Designing an antibody Fv against a YafQ family toxin

The target is a YafQ family toxin from a type II toxin-antitoxin system of Actinomycetota. Its site spans an N-terminal strand, the helices that follow, and a strand near the C-terminus.

Target sequence: MLRVAYTAKFQRDVKRLKKKHYDLGPLEALIDLVAQNTPEALEELRRRHNMHDLKGEWSGSRECHVANAGDWLVIWRDEDTFVIFQRTGSHDDLFR

Starting Fv: VH: EVQLVESGGGLVQPGGSLRLSCAASGYTFSTYYLHWVRQAPGKGLEWIGGIQPLTGTTIFSPKFKGRFTISADTSKNTAYLQMNSLRAEDTAVYYCARSGLFWEFVYWGQGTLVTVSS VL: DIQMTQSPSSLSASVGDRVTITCRASSSYEYFFVHWYQQKPGKAPKLLIYSTYILQSGVPSRFSGSRSGTDFTLTISSLQPEDFATYYCQQYFYTSTFGQGTKVEIK

Predicted structure:
């Protein structure tokens, strides 16, 4: 299980979601799934959360959906022994 | 309202075992980490470990791995701390706490006292 | 694992004083953050500041948190009689560790 780190911007994103009264339980479960870093967890992320690699300015980062409903994304970067969570929020929040 | 209630504390002899319970209500028990934190009389806080009840994943402070185990029963909204081979230095108030995403402990129980003495 | 060294162990101050409490992490890491708690005798701890900077709901604005390198600081801008308590920092980087505490006594 990988160690997890959060950027300051991710923490501000989460503060915004809390102000909007989001239930953060699904996000917490997703973060735990990413941190497992097993073939089974990665397959679940691909199949149920639409995980894929980002390109351009986000090259080296990955994205997935937190839940089946709504426009709720998470972006992270894999390091050797860490996962660094970079952003969360709607597509517009993250990409304009 | 989120509530956490510890129970199962008491007097136990050195070498003995004890199981503490943390009954949770007012939130979706299965999706949030629940933690055990202890405090010896007159001393500081000491994190023992946490559990994600949905997956059963446990994370322990290296100090406590081996003698203590954490489990959860999602049908009862209850987490447990099993303590074995107890020593005098395990005398403490034991709290359960529910964390937010960044492991900030917003909600705490009232604590239950464990006394390990001959 | 990361250790948190908290200083001072205790202090005495007067109502109205500016009080600072520091936790030093044993290792540097850019994305490292801490939480701050207040605890009064016989009570469970109460969260004051989370993620180094963010004031918990219902906590007075005289409390603030800051960071310089590996040093994390809790500041009380104007000490009040109800601020007599013990304060703890907590790190969270996969596992968790508390500082040993700082007891604040009112002169």

All structures here are modeled, so every effect on binding is a prediction rather than a measurement. Numbering runs sequentially along each chain. Binder residues carry the label VH or VL, and unlabelled residues are the target's. Each step mutates the incumbent, the best design so far, and is compared with it.

Q: What do VL p.Tyr50Asn, p.Ser51Asp and p.Phe93Tyr do to the starting design?

A: They are predicted to diminish binding, so the incumbent stays. In CDR-L3, VL Phe93 rests against Arg3, Val4 and Phe82, whereas the more polar tyrosine only grazes Arg3. VL Asp51 loses serine's hydrogen bond to Gln11, and framework position VL 50 remains marginal near Lys18. New VH contacts with Ala29 and Asp32 apparently cannot compensate.

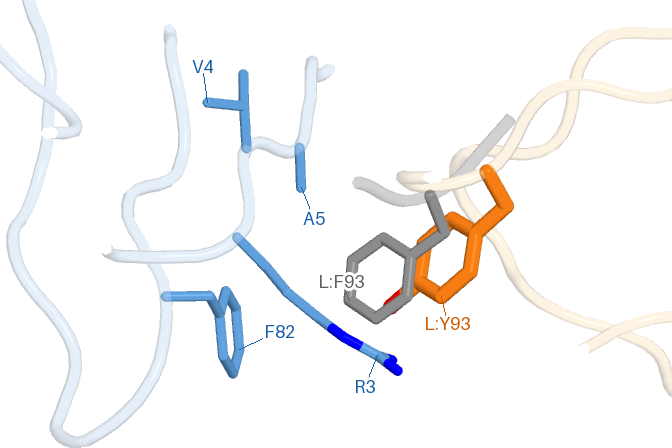
VL p.Phe93Tyr beside target Arg3, Val4, Ala5 and Phe82, with the old side chain gray, the new one orange and target residues blue. Only one of the repeated predictions is pictured each time, with dashes for its possible hydrogen bonds; only those that persist from model to model count as bonds in the text.

Q: How does VH p.Phe102Ser fare with VL p.Phe33Gln and p.Ser51Tyr?

A: This variant is expected to be a far weaker binder and is discarded. In the incumbent, VH Phe102 of CDR-H3 nestles among Tyr6, Phe10, Gln11 and Val14, while VL Phe33 of CDR-L1 covers Ala8 and Gln11. The variant has no reliable pose, but exchanging both rings for polar groups plausibly removes much of the nonpolar packing.

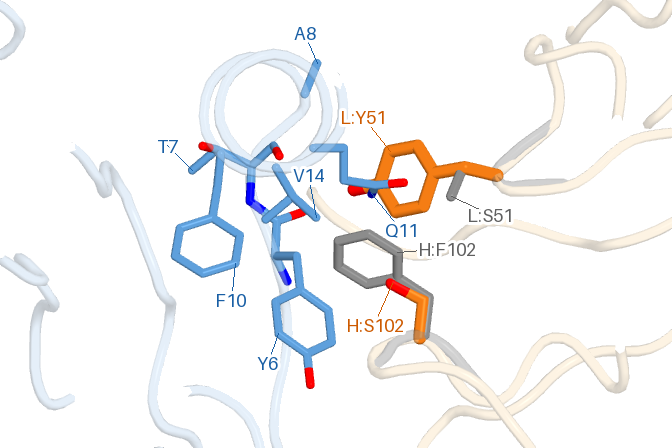
VH p.Phe102Ser and VL p.Ser51Tyr, overlaid on the earlier pose near target Tyr6, Phe10, Gln11 and Val14.

Q: What happens with VH p.Leu101Asp alone?

A: It is predicted to be severely damaging and is dropped. This CDR-H3 leucine lies against Phe10, Val14, Leu27, Glu28 and Ile31. No dependable pose emerges for aspartate, which would probably bury a charge in a greasy patch beside the like-charged Glu28.

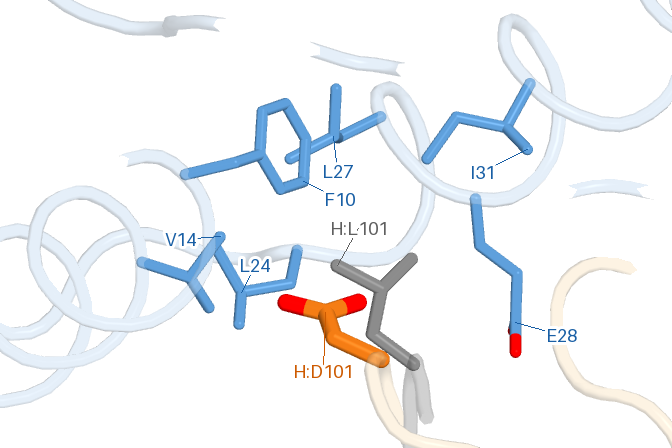
VH p.Leu101Asp, overlaid on the earlier pose among target Phe10, Val14, Leu27, Glu28 and Ile31.

Q: What follows from VH p.Glu104Tyr with VL p.Ser51Phe and p.Tyr94Ile?

A: The set is predicted to be tolerated, without displacing the incumbent. The pose shifts, and VH 104 trades its Lys18 salt bridge for a hydrogen bond to Glu28. VL Phe51 meets Tyr6, Phe10, Gln11 and Val14, and VL Ile94 adds Phe82 to its Arg3 contact. CDR-H1 loses hydrogen bonds to Asp23 and Asp32, so gains and losses seem to cancel.

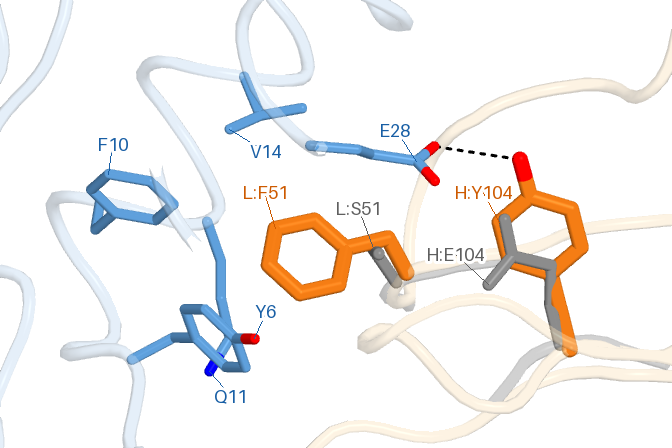
VL p.Ser51Phe and VH p.Glu104Tyr near target Tyr6, Phe10, Gln11, Val14 and Glu28, with the old binder overlaid on the new pose.

Q: What is the effect of VL p.Tyr31Trp, p.Phe93Tyr and p.Tyr94Phe?

A: Predicted binding is about the same, and the incumbent remains. VL Trp31 keeps Ala5 and Ile84 but lets go of Thr7, and VL Tyr93 again retains only Arg3. VL Phe94 extends from Arg3 to Met1 and Leu2, perhaps offsetting those losses.

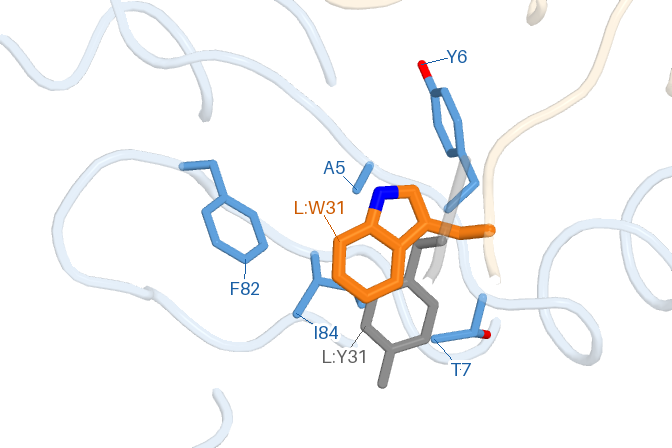
VL p.Tyr31Trp beside target Ala5, Thr7 and Ile84.

Q: How does VH p.Glu104Ser perform by itself?

A: It is predicted to diminish binding and is not kept. The CDR-H3 glutamate pairs with Lys18, while the short, neutral serine finds no lasting partner. Losing that salt bridge is the likely cost, although the earlier tyrosine variant shows that a rearranged interface can manage without it.

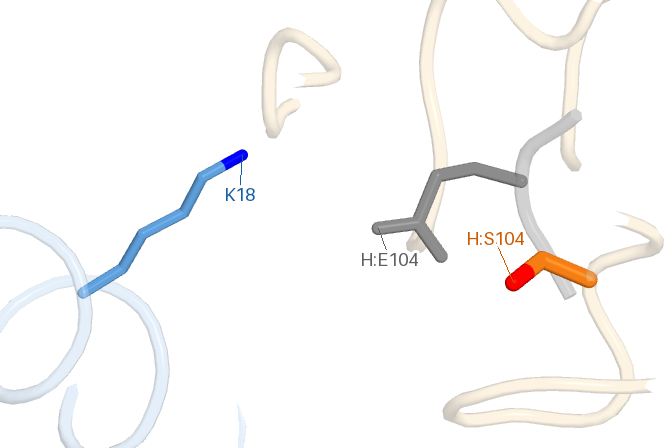
VH p.Glu104Ser near target Lys18.

Q: What about VH p.Tyr33Gln and p.Phe102His with VL p.Phe33Trp?

A: The combination is predicted to be highly damaging and is set aside. It alters the VH Tyr33 hydrogen bond donor to Asp32 and both phenylalanines flanking Gln11. Histidine may be too polar for the Phe10 and Val14 surface, or tryptophan too bulky, but without a credible pose the contacts cannot say.

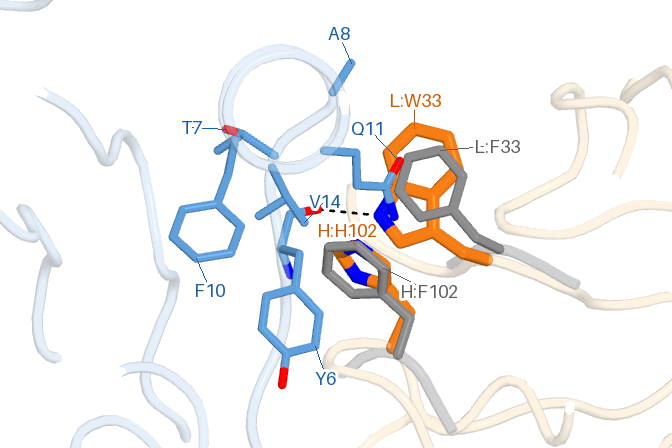
VH p.Phe102His and VL p.Phe33Trp near target Tyr6, Ala8, Phe10, Gln11 and Val14.

Q: Where do VH p.Tyr32Lys and p.Leu54Lys with VL p.Tyr94Phe lead?

A: They are predicted to boost binding, and this design becomes the incumbent. In CDR-H1, VH 32 gives up a hydrogen bond to Asp23 and contact with Gly25 for a salt bridge to Glu28. VH 54 has no stable target contact before or after, and VL 94 stays against Arg3. The new charge pair is an appealing explanation, though no mutation is tested alone.

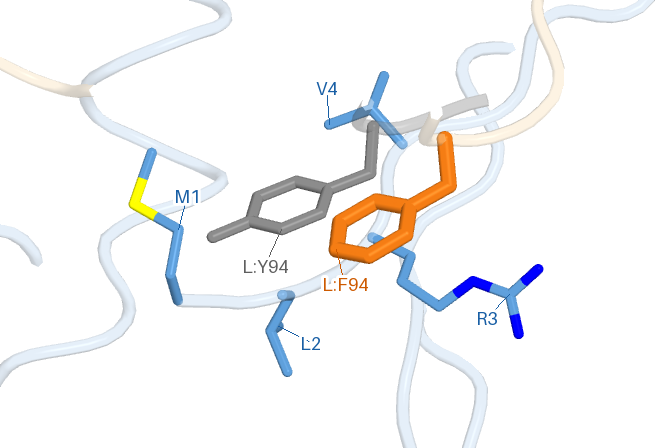
VL p.Tyr94Phe beside target Met1, Leu2, Arg3 and Val4.

Q: What comes of VH p.Tyr33Trp and p.Leu101Ile with VL p.Ile54Thr?

A: The result is expected to be a stronger binder, and all three mutations carry forward. VH Trp33 preserves the hydrogen bond to Asp32 while its larger ring reaches Met1. VH Ile101 leaves Val14, keeps Leu27, Glu28 and Ile31, and adds Leu24 and Tyr6, with a backbone hydrogen bond to the latter. VL 54 still touches Lys15. Broader nonpolar packing may account for the joint gain.

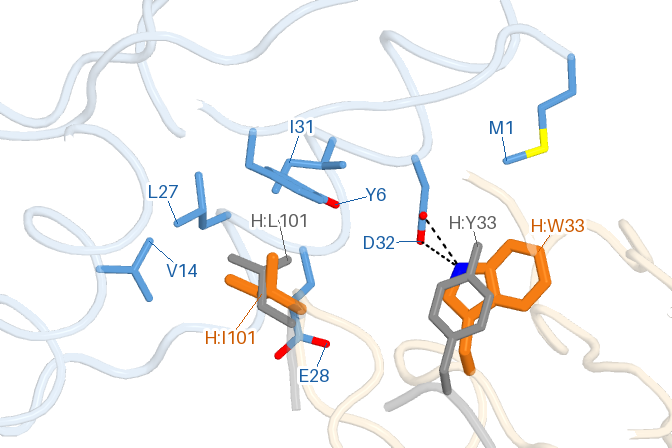
VH p.Leu101Ile and p.Tyr33Trp among target Met1, Tyr6, Val14, Leu27, Glu28, Ile31 and Asp32.

Q: What does VH p.Gly100Asn change?

A: It is predicted to be tolerated, with no clear gain, so glycine stays. Both residues merely brush Glu28, and the added amide finds no hydrogen bond with the target. Neighboring VH Ile101 loses its packing against Tyr6 and Leu24, at little apparent cost.

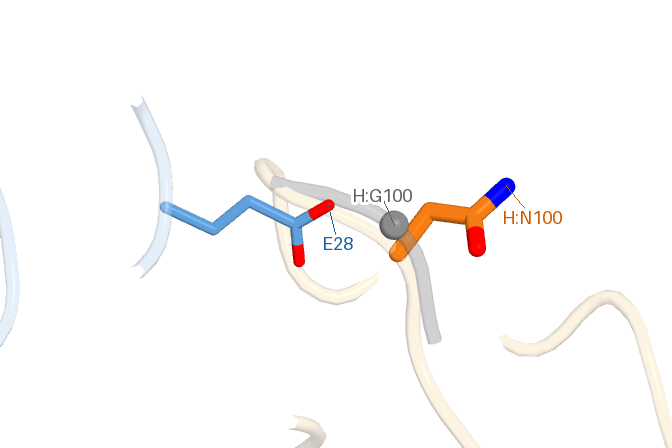
VH p.Gly100Asn near target Glu28.

Q: How does VL p.Tyr50Ile compare with the incumbent?

A: Predicted binding is essentially unchanged, and tyrosine is retained. This framework ring only skims Lys15 and Lys18, so isoleucine probably forfeits little by having no steady contact. Elsewhere, VL Phe93 gains contact with Phe82.

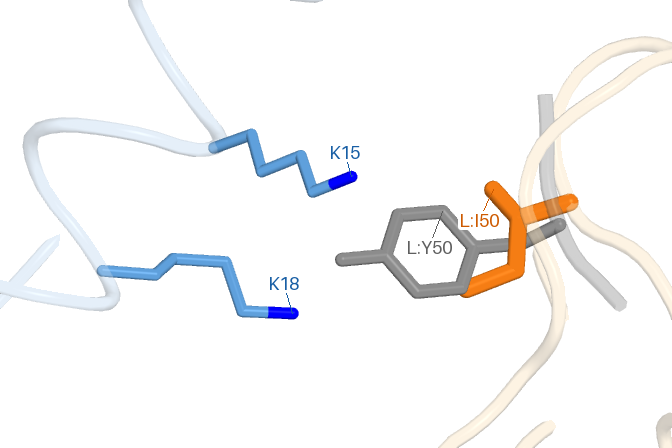
VL p.Tyr50Ile near target Lys15 and Lys18.

Q: What is the outcome of VL p.Tyr29Asn?

A: It is predicted to be advantageous and joins the incumbent. This CDR-L1 tyrosine touches Phe82 in the starting design, but by now has no steady target contact, and neither does asparagine. The effect looks indirect: VL Tyr50 gains a hydrogen bond to Lys18, VL Tyr92 gains one to the Val4 backbone, and VH Gln52 meets Asp32. The contacts do not explain how.

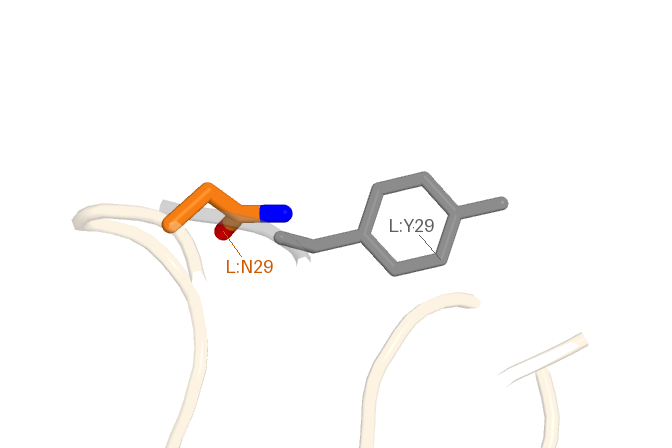
VL p.Tyr29Asn, with no target residue close enough to draw.

Q: How do VH p.Thr57Ile and VL p.Phe33Ser and p.Tyr92Thr work together?

A: They are predicted to diminish binding, leaving the incumbent in place. VH Ile57 adds Gln36 to its Met1 contact, but VL Ser33 loses Tyr6 and hardly reaches Gln11. VL Thr92 loses both Tyr6 and the hydrogen bond to the Val4 backbone. These smaller side chains probably cannot span the gap to the target's first strand.

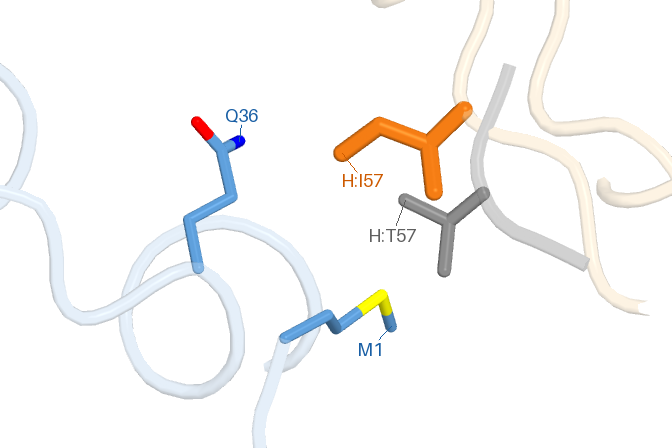
VH p.Thr57Ile beside target Met1 and Gln36.

Q: What results from VH p.Phe102Ser with VL p.Tyr31Phe and p.Phe33Glu?

A: A much weaker binder is expected, and it is not adopted. The two rings contacting Tyr6 and Gln11 disappear, and VL 31, beside Ala5, Thr7 and Ile84, loses its hydroxyl. No pose is trustworthy. Every replacement of VH Phe102 gives this outcome, suggesting that its ring is an anchor, though VL Phe33 always changes alongside it.

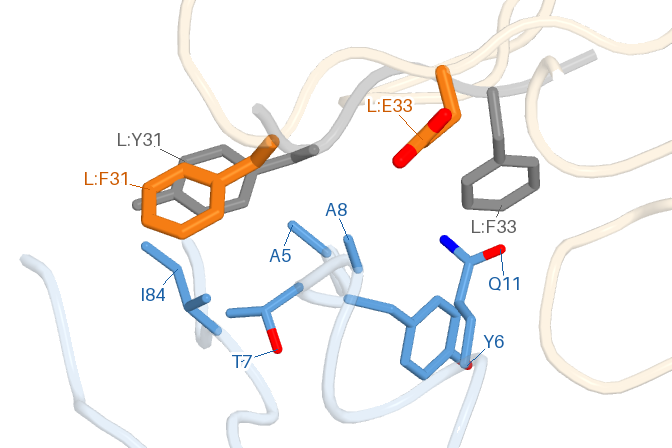
VL p.Tyr31Phe and p.Phe33Glu near target Ala5, Tyr6, Thr7, Gln11 and Ile84.

Q: What do VL p.Phe33Gln, p.Tyr50Glu and p.Ser51Ala bring?

A: Together they are predicted to be damaging, so the incumbent stands. VL Glu50 turns the hydrogen bond with Lys18 into a salt bridge, and VL 51 stays peripheral to Gln11. However, VL Gln33 keeps only Gln11, losing Tyr6, and the VL Tyr92 hydrogen bond to Val4 goes too. An exposed charge pair seemingly cannot repay those losses.

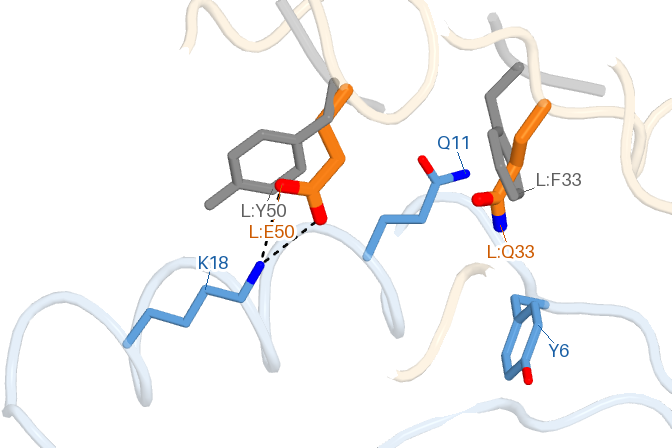
VL p.Phe33Gln and p.Tyr50Glu near target Tyr6, Gln11 and Lys18.

The best design overall comes from the VL p.Tyr29Asn step. It also carries VH p.Tyr32Lys, p.Tyr33Trp, p.Leu54Lys and p.Leu101Ile, and VL p.Ile54Thr and p.Tyr94Phe. It is expected to be a far stronger binder than the start, with a confidently modeled interface.

Final Fv: VH: EVQLVESGGGLVQPGGSLRLSCAASGYTFSTKWLHWVRQAPGKGLEWIGGIQPKTGTTIFSPKFKGRFTISADTSKNTAYLQMNSLRAEDTAVYYCARSGIFWEFVYWGQGTLVTVSS VL: DIQMTQSPSSLSASVGDRVTITCRASSSNEYFFVHWYQQKPGKAPKLLIYSTYTLQSGVPSRFSGSRSGTDFTLTISSLQPEDFATYYCQQYFFTSTFGQGTKVEIK

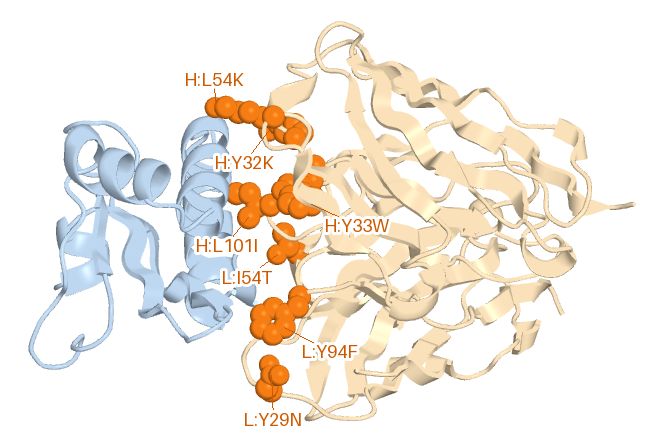
The final complex, with the target pale blue, the binder pale orange and side chains that differ from the start as orange spheres.

The predictions favor a hydrophobic CDR-H3 at the center: an aliphatic residue at VH 101 against Leu27 and Ile31, and phenylalanine at VH 102 against Tyr6, Phe10, Gln11 and Val14. Aromatics at VL 31, 33, 92 and 94 line the target's first strand and its surroundings, while VL 29 does better as asparagine than tyrosine. Around this core, the favored designs pair VH Lys32 with Glu28, VH Trp33 with Asp32 and Met1, and VL Tyr50 with Lys18.

The predictions argue against aspartate at VH 101 and serine at VH 104, each tested alone. On the evidence of combined mutations, they also discourage polar replacements for VH Phe102 or VL Phe33, and shrinking VL Tyr92.